The target is a bacterial thiamin biosynthesis sulfur carrier protein.

Target sequence: MLTLTVNGKTRTYHNLASLSDLLQQLQFDPERVAIEYNGTIVTRDRFATTALHTGDRVEIVQFVGGG

Starting nanobody, numbered sequentially along the chain: EVQLVESGGGLVKPGGSLRLSCAASGFTVSGYLMAWFRQAPGKEREFVSAIYRPGIEDYARSVKGRFTISRDNAKNSLYLQMNSLRAEDTAVYYCAAFPGFGGSFSRGSEDYWGQGTLVTVSS

Structure prediction before any mutation:
Amino acid sequence: MLTLTVNGKTRTYHNLASLSDLLQQLQFDPERVAIEYNGTIVTRDRFATTALHTGDRVEIVQFVGGG
Amino acid sequence: EVQLVESGGGLVKPGGSLRLSCAASGFTVSGYLMAWFRQAPGKEREFVSAIYRPGIEDYARSVKGRFTISRDNAKNSLYLQMNSLRAEDTAVYYCAAFPGFGGSFSRGSEDYWGQGTLVTVSS
């Protein structure tokens, strides 16, 4: 059980360990997001290996299609 | 009046190189997360590369080590150098701009996309 701040909202999350897990629970496509983890930009090759801990801050930017 | 215009696409043989350009107008590229996406026939648009500030770059696993993204702030342009091209790189390549990191979520919900430039890698 982890308490994270994601895009400025603090919530408790269950059954996740990595940024990849967080994206899956939030139903984000990892090929359509950019992530800043605790002020540091995380490249997508590190999503699966970036561990999360209570108190972490995550900013997620979704790449939405153009109109 | 925001525009992104891609150019430099064409036909190239496997193992070859190609350099894509994206000229931006109506906004300053240095203030945005700039990225390249591609869409092959019959497939969903997929991420290729992004350049974050300042000079932090991200690549899809399939292109890492072969493609290099860069930005020229003086020319307000984004580039993609594609080396060691393979048939699976065949796609329409899109330049995109996202209001990105360092601000509040949804700041500048105005994502911008170009019309695309075709890259064909074929024997």

All structures and outcomes here are computed predictions, and none has been checked by experiment.

Step 1 makes Y59A in CDR2 of the starting binder, our first reference. Tyr59 only grazes target Arg44. Does Y59A leave predicted binding unchanged?

Result: Yes, about unchanged, and the reference stays. Ala59 grazes the same arginine, so the ring probably adds little to the interface.

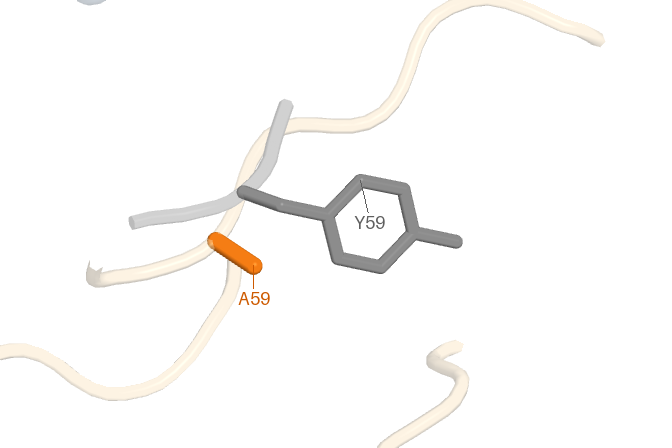
Y59A, with the old side chain gray and the new one orange; target residues, blue in these close-ups, are too distant to be drawn here. Dashes in these pictures mark polar contacts in a single prediction; the description keeps to bonds found in a majority of the models.

Step 2 removes the ring of binder Phe105, in CDR3, which rests on target Asn7. Would you classify F105G as affinity-enhancing, affinity-reducing or neutral in the model?

Result: Predicted to be roughly neutral, and not kept. Gly105 has no lasting contact, while binder Phe101 picks up target Glu59. The contact with Asn7 appears dispensable.

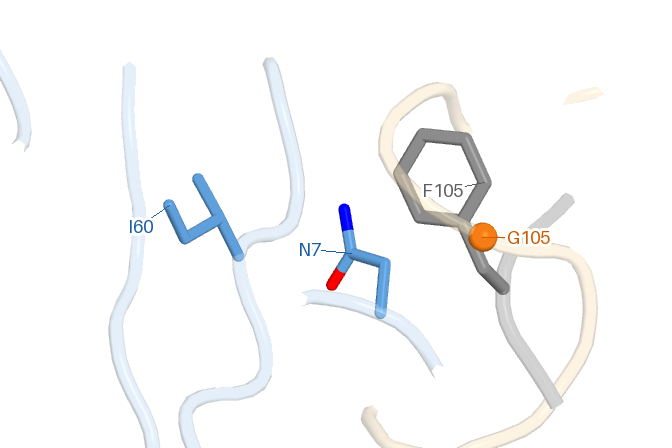
F105G beside target Asn7 and Ile60.

Step 3 turns to binder Tyr52, in CDR2, which lies against target Ala34 and Ile41. Does Y52H weaken or strengthen predicted binding?

Result: It weakens predicted binding and is dropped. The variant cannot be placed reliably, so its contacts are unknown. A smaller, more polar ring may cover these two nonpolar side chains less well.

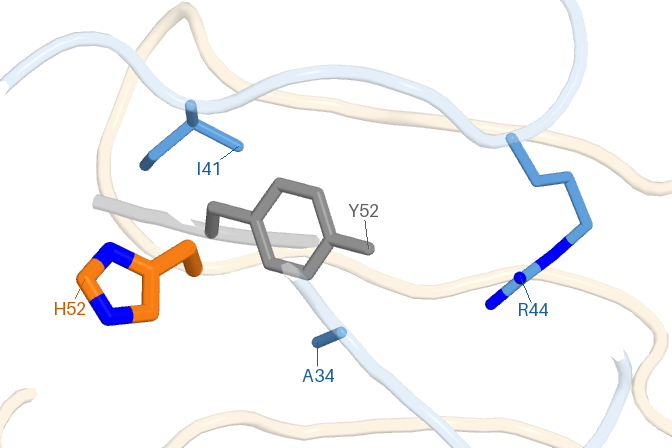
Y52H laid onto the reference pose, with target Ala34, Ile41 and Arg44.

Step 4 changes two binder CDR2 residues: Tyr52, on target Ala34 and Ile41, and Ile56, also on Ile41. Does Y52I+I56M leave modelled binding unchanged?

Result: No, modelled binding goes down, and the reference stands. No dependable pose emerges. Isoleucine may be a poor substitute for a flat ring, but the methionine could also be responsible.

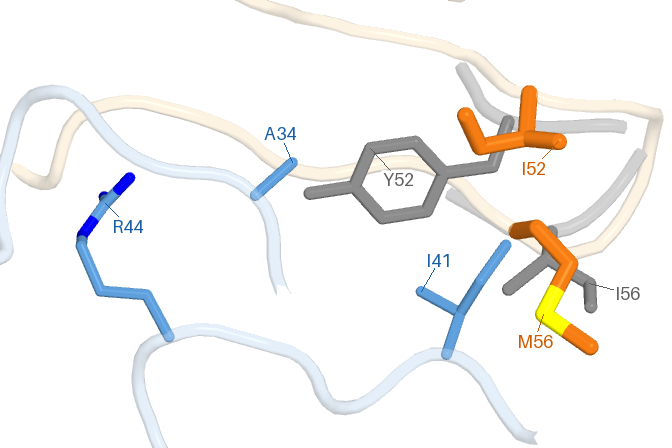
Y52I+I56M near target Ala34, Ile41 and Arg44.

Step 5 makes L33I+D111N. Binder Leu33, in CDR1, touches target Phe63. Binder Asp111, in CDR3, sits against target Val64 and hydrogen-bonds to its backbone. Is the pair predicted to be affinity-enhancing, affinity-reducing or neutral?

Result: Affinity-enhancing in the model, so this becomes the reference. Ile33 still touches Phe63, while Asn111 only brushes Val64. The contacts do not explain the gain, and neither the reshaped side chain nor the removed charge can be credited alone.

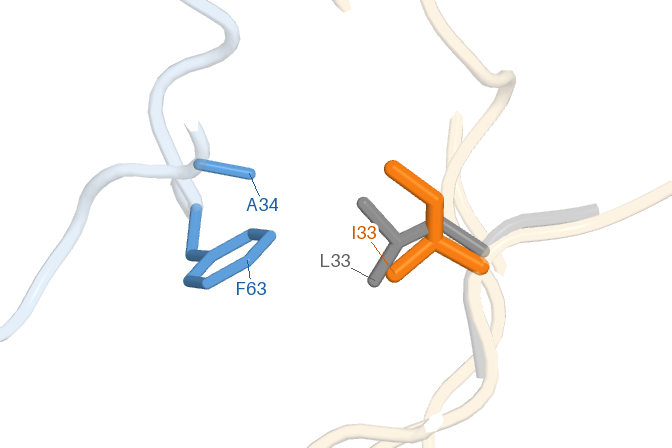
L33I with target Ala34 and Phe63.

Step 6 alters the binder's CDR3, where Pro99 just reaches target Val61 and Arg107 has no regular partner. Does P99D+R107P weaken or strengthen computed binding?

Result: It weakens computed binding and is set aside. Neither new residue holds a contact, and binder Phe101 loses target Ile41. Since proline restricts the backbone, removing one and adding another may reshape the loop.

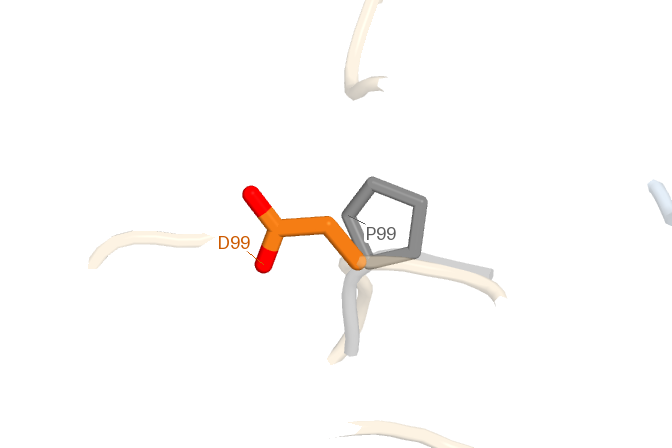
P99D, with no target residue near enough to draw.

Step 7 puts a small polar amide in place of binder Phe98, a CDR3 ring that meets target Phe63. Does F98N leave predicted binding unchanged?

Result: No, predicted binding goes up, and F98N joins the reference. Asn98 still meets Phe63, which gains binder Ala35 as a neighbour and loses binder Phe47. Binder Arg45 now reaches target Gly66. The smaller residue may let Phe63 settle more snugly, although binder Glu46 also comes near the like-charged target Glu31.

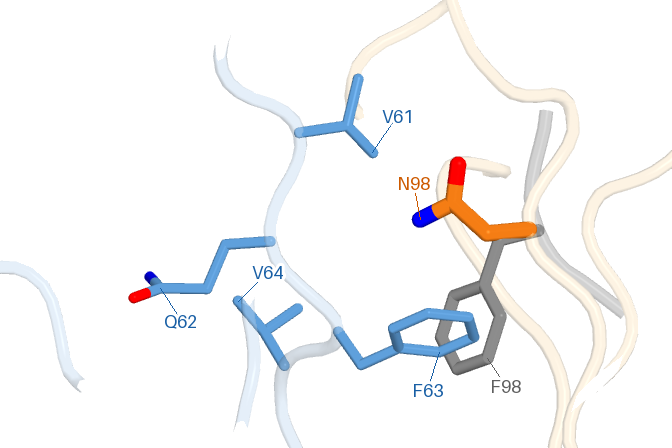
F98N among target Val61, Gln62, Phe63 and Val64.

Step 8 makes F101M+N111D in CDR3. Binder Phe101 spans target Ala34, Ile35, Glu36, Ile41, Glu59 and Val61. In the present reference, binder Asn111 touches target Phe63 and Val64 and hydrogen-bonds to the Val64 backbone. Would you expect the pair to enhance affinity, reduce it or be neutral?

Result: Strongly affinity-reducing in the prediction, and not kept. Met101 retains only Ile41, whereas Asp111 still touches Phe63 and bonds to the target backbone at Val64 and Gly65. Losing the ring's broad coverage is a plausible cause, though the restored charge may contribute.

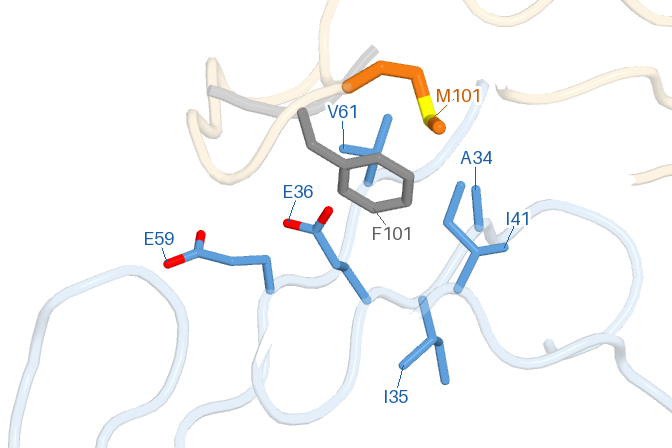
F101M with target Ala34, Ile35, Glu36, Ile41, Glu59 and Val61.

Step 9 lengthens binder Asp58, in CDR2. It lies against target Thr43 and Arg44, forms a salt bridge and a backbone hydrogen bond with that arginine, and sits near the like-charged target Asp45. Does D58E weaken or strengthen modelled binding?

Result: It strengthens modelled binding and enters the reference. Glu58 keeps the same partners. Binder Tyr52 gains a hydrogen bond to target Arg44 and binder Arg53 meets target Ile41, while binder Lys64 loses its salt bridge to target Asp45. The extra reach may preserve the charge pair while letting CDR2 sit more favorably.

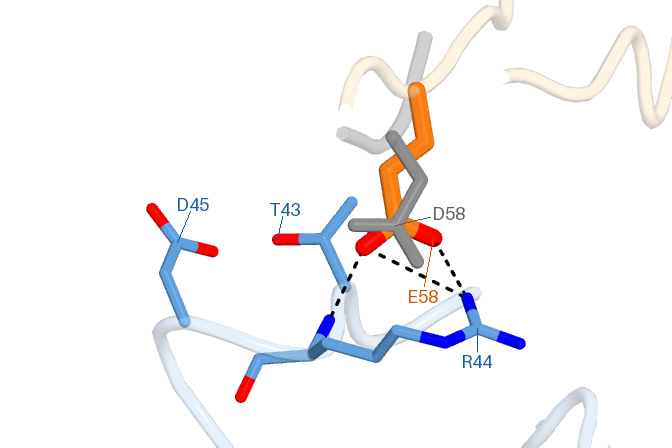
D58E beside target Thr43, Arg44 and Asp45.

Step 10 removes the side chain of binder Asn111, the CDR3 residue that touches target Phe63 and Val64 and bonds to the latter's backbone. Does N111G leave computed binding unchanged?

Result: No, computed binding falls sharply, so Asn111 stays. Gly111 only skims Val64. Lost contact and a more flexible backbone may together loosen the hold on the target's tail.

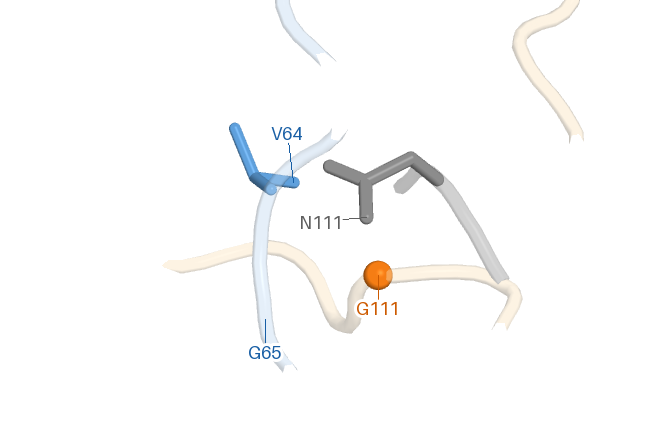
N111G with target Val64 and Gly65, the old binder laid onto the new pose.

Step 11 enlarges two binder residues. Tyr52 covers target Ala34 and Ile41 and bonds to target Arg44, while Gly100, in CDR3, grazes target Val61. How would you classify the predicted effect of Y52W+G100A on affinity: enhancing, reducing or neutral?

Result: Predicted to be strongly affinity-reducing, and discarded. The model finds no trustworthy placement. Crowding by either residue is possible, but there are no reliable contacts to confirm it.

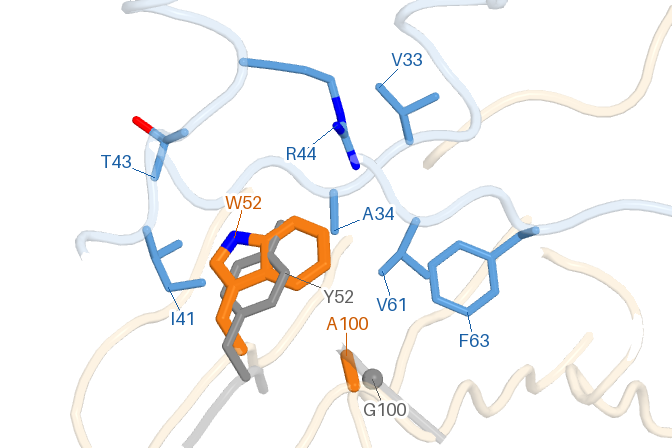
Y52W+G100A with target Val33, Ala34, Ile41, Thr43, Arg44, Val61 and Phe63.

Step 12 replaces two charged CDR2 residues. Binder Arg53 forms a salt bridge with target Glu36 and touches target Ile41, and binder Glu58 pairs with target Arg44. Does R53L+E58W weaken or strengthen predicted binding?

Result: It greatly weakens predicted binding, and the reference holds. The binder shifts, leaving Leu53 without a stable partner and Trp58 against target Ala34 and Phe63. The new nonpolar contacts apparently cannot make up for the lost salt bridges, though each change's share is unknown.

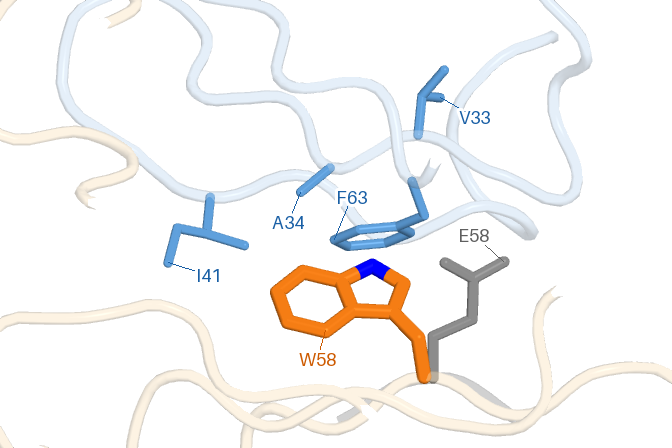
E58W with target Val33, Ala34, Ile41 and Phe63, the old binder laid onto the new pose.

Step 13 changes only binder Glu58, which rests on target Thr43 and holds target Arg44 by both side chain and backbone. Does E58H leave modelled binding unchanged?

Result: No, modelled binding drops steeply, and Glu58 is retained. The pose is too uncertain to read. Histidine lacks the negative charge that aspartate and glutamate both offer the arginine, which is a likely explanation.

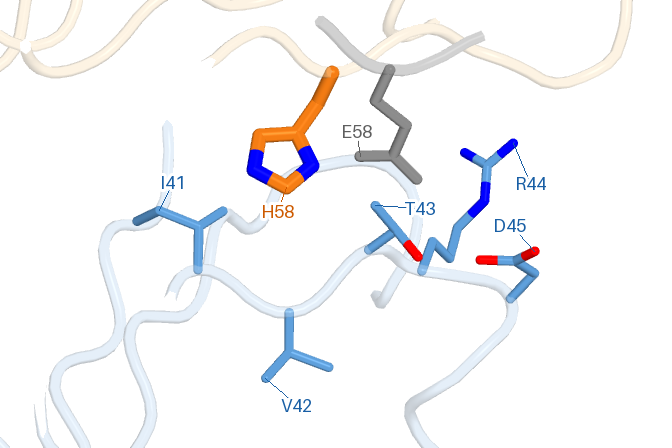
E58H near target Ile41, Val42, Thr43, Arg44 and Asp45.

Step 14 adds bulk at binder Ile33, on target Phe63, and at binder Gly100, just within reach of target Val61. Is I33F+G100N computed to be affinity-enhancing, affinity-reducing or neutral?

Result: Strongly affinity-reducing in the model, and rejected. Phe33 merely brushes target Ile41 and Phe63, Asn100 holds no contact, and binder Ala35 loses Phe63. Either larger residue may spoil the fit around that ring.

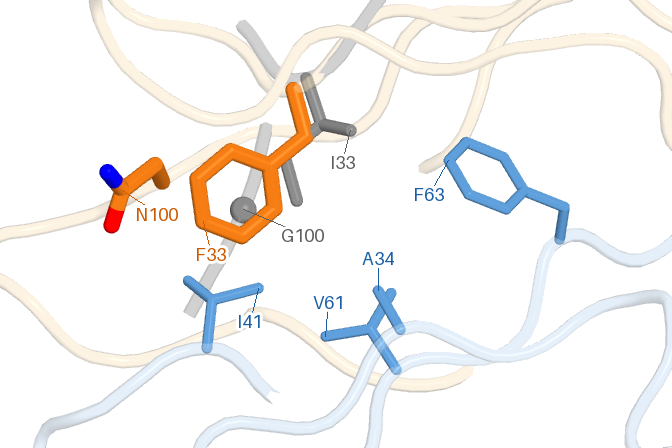
I33F+G100N with target Ala34, Ile41, Val61 and Phe63.

Step 15 returns to binder Tyr52, with its ring on target Ala34 and Ile41 and its hydrogen bond to target Arg44. Does Y52L weaken or strengthen predicted binding?

Result: It weakens predicted binding by a wide margin, so Tyr52 stays. No reliable pose is available. Since leucine and histidine each fall short as single changes, neither nonpolar character nor a ring alone seems sufficient.

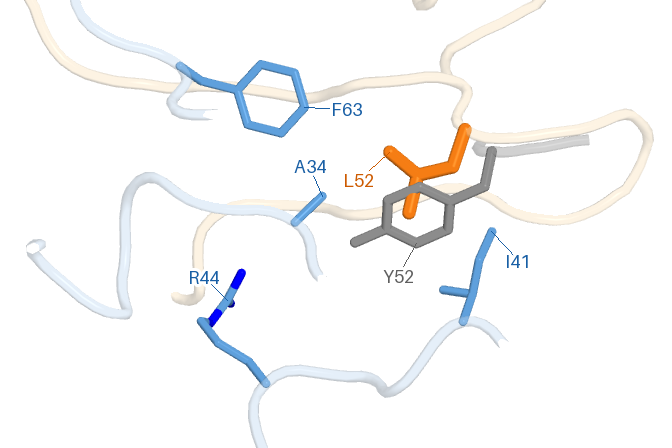
Y52L beside target Ala34, Ile41, Arg44 and Phe63.

Step 16 adds a methyl group to binder Gly102, a CDR3 residue in faint contact with target Glu59. Does G102A leave computed binding unchanged?

Result: Yes, computed binding is about the same, and the change is not kept. Ala102 has no persistent contact, suggesting that the faint one matters little.

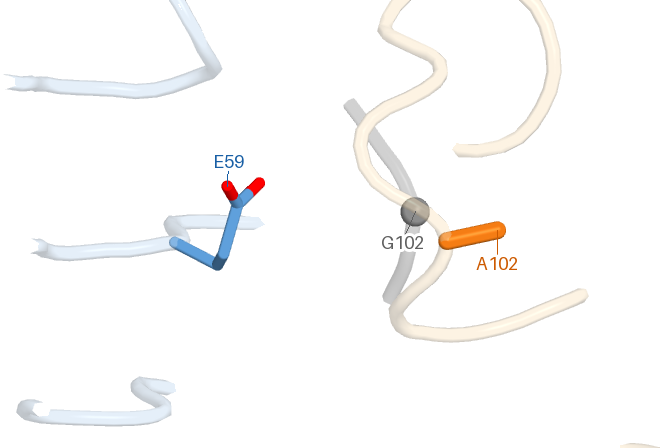
G102A next to target Glu59.

Step 17 makes Y52F+F101W. Binder Tyr52 touches target Ala34 and Ile41 and bonds to target Arg44, while binder Phe101 lies across the target's strands. Would you classify these aromatic swaps as enhancing, reducing or neutral for predicted affinity?

Result: Predicted to be strongly affinity-reducing, and dropped. Both new rings cover the same residues as before, but Phe52 cannot make the hydrogen bond, and binder Arg53 loses Ile41. The missing hydroxyl, the bulkier Trp101 or both could be responsible.

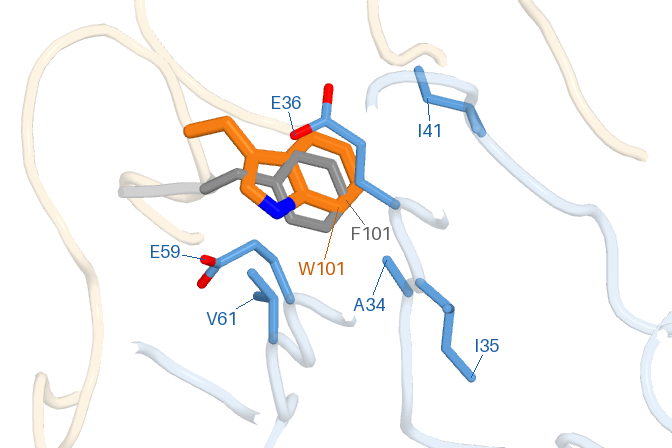
F101W among target Ala34, Ile35, Glu36, Ile41, Glu59 and Val61.

Step 18 changes binder Ser106, a CDR3 residue with no consistent target partner. Does S106L weaken or strengthen modelled binding?

Result: Neither; modelled binding is roughly steady, and the reference stays. Leu106 finds no partner either, so its added nonpolar surface probably goes unused. Binder Arg53 loses target Ile41 at no evident cost.

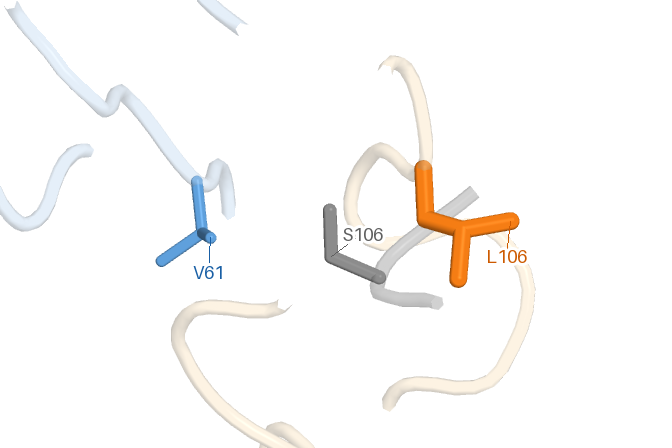
S106L with target Val61.

Step 19 alters binder Gly103, in CDR3, whose backbone hydrogen-bonds to target Glu59. Does G103A leave predicted binding unchanged?

Result: Yes, predicted binding is essentially unchanged, and Gly103 is retained. Ala103 no longer engages the target, so that hydrogen bond appears to contribute little.

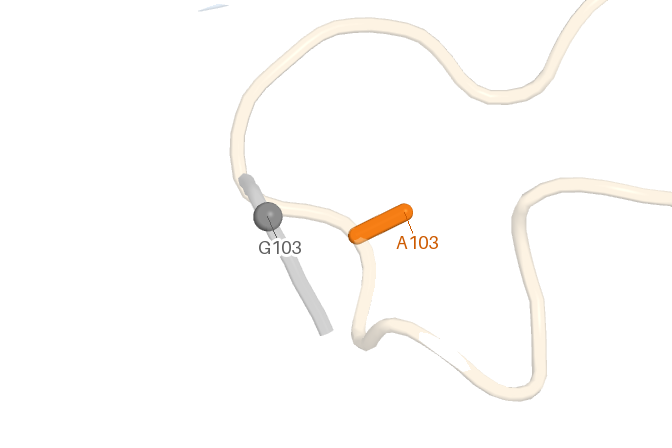
G103A, the old binder laid onto the new pose, with no target residue close enough to draw.

The best design overall is the reference from step 9, carrying L33I+D58E+F98N+D111N. It is predicted to bind far better than the starting nanobody, and its interface is modelled with confidence.

Final sequence: EVQLVESGGGLVKPGGSLRLSCAASGFTVSGYIMAWFRQAPGKEREFVSAIYRPGIEEYARSVKGRFTISRDNAKNSLYLQMNSLRAEDTAVYYCAANPGFGGSFSRGSENYWGQGTLVTVSS

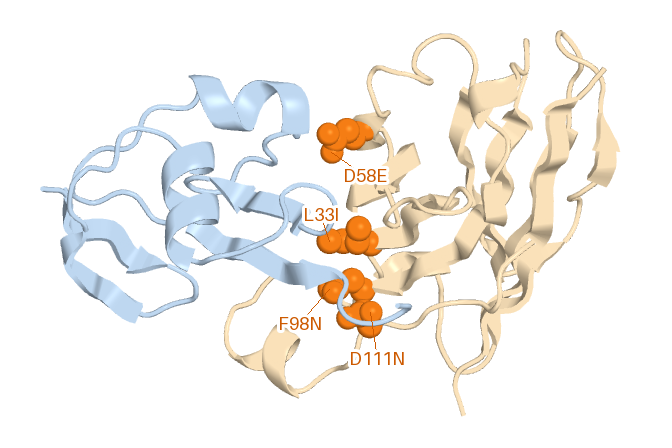
The whole final complex, with the target pale blue, the binder pale orange and the side chains of L33I+D58E+F98N+D111N as orange spheres.

The predictions favor a binder that surrounds target Phe63 without crowding it. Binder Ile33, Ala35, Ala96 and Asn98 supply modest side chains there, flanked by Phe37 and Trp113. At position 98, asparagine is preferred to phenylalanine, and in the final design it also hydrogen-bonds to the backbone of target Gln62. Binder Asn111 and Trp113 hold the target's tail through the Val64 backbone.

Over target Ala34 and Ile41, the predictions favor keeping binder Tyr52 and Phe101, although Phe101 is only ever replaced alongside another change. Target Arg44 calls for an acid at binder position 58, preferably glutamate, and binder Arg53 offers a matching charge to target Glu36.

The binder changes to avoid, by these predictions, are replacing Tyr52, removing the acid at 58 and putting glycine at 111. Extra bulk at 33 or 100 and moving the CDR3 proline also look unfavorable, on the weaker evidence of paired changes. Binder positions 59, 102, 103, 105 and 106 tolerate the changes tried but gain nothing from them.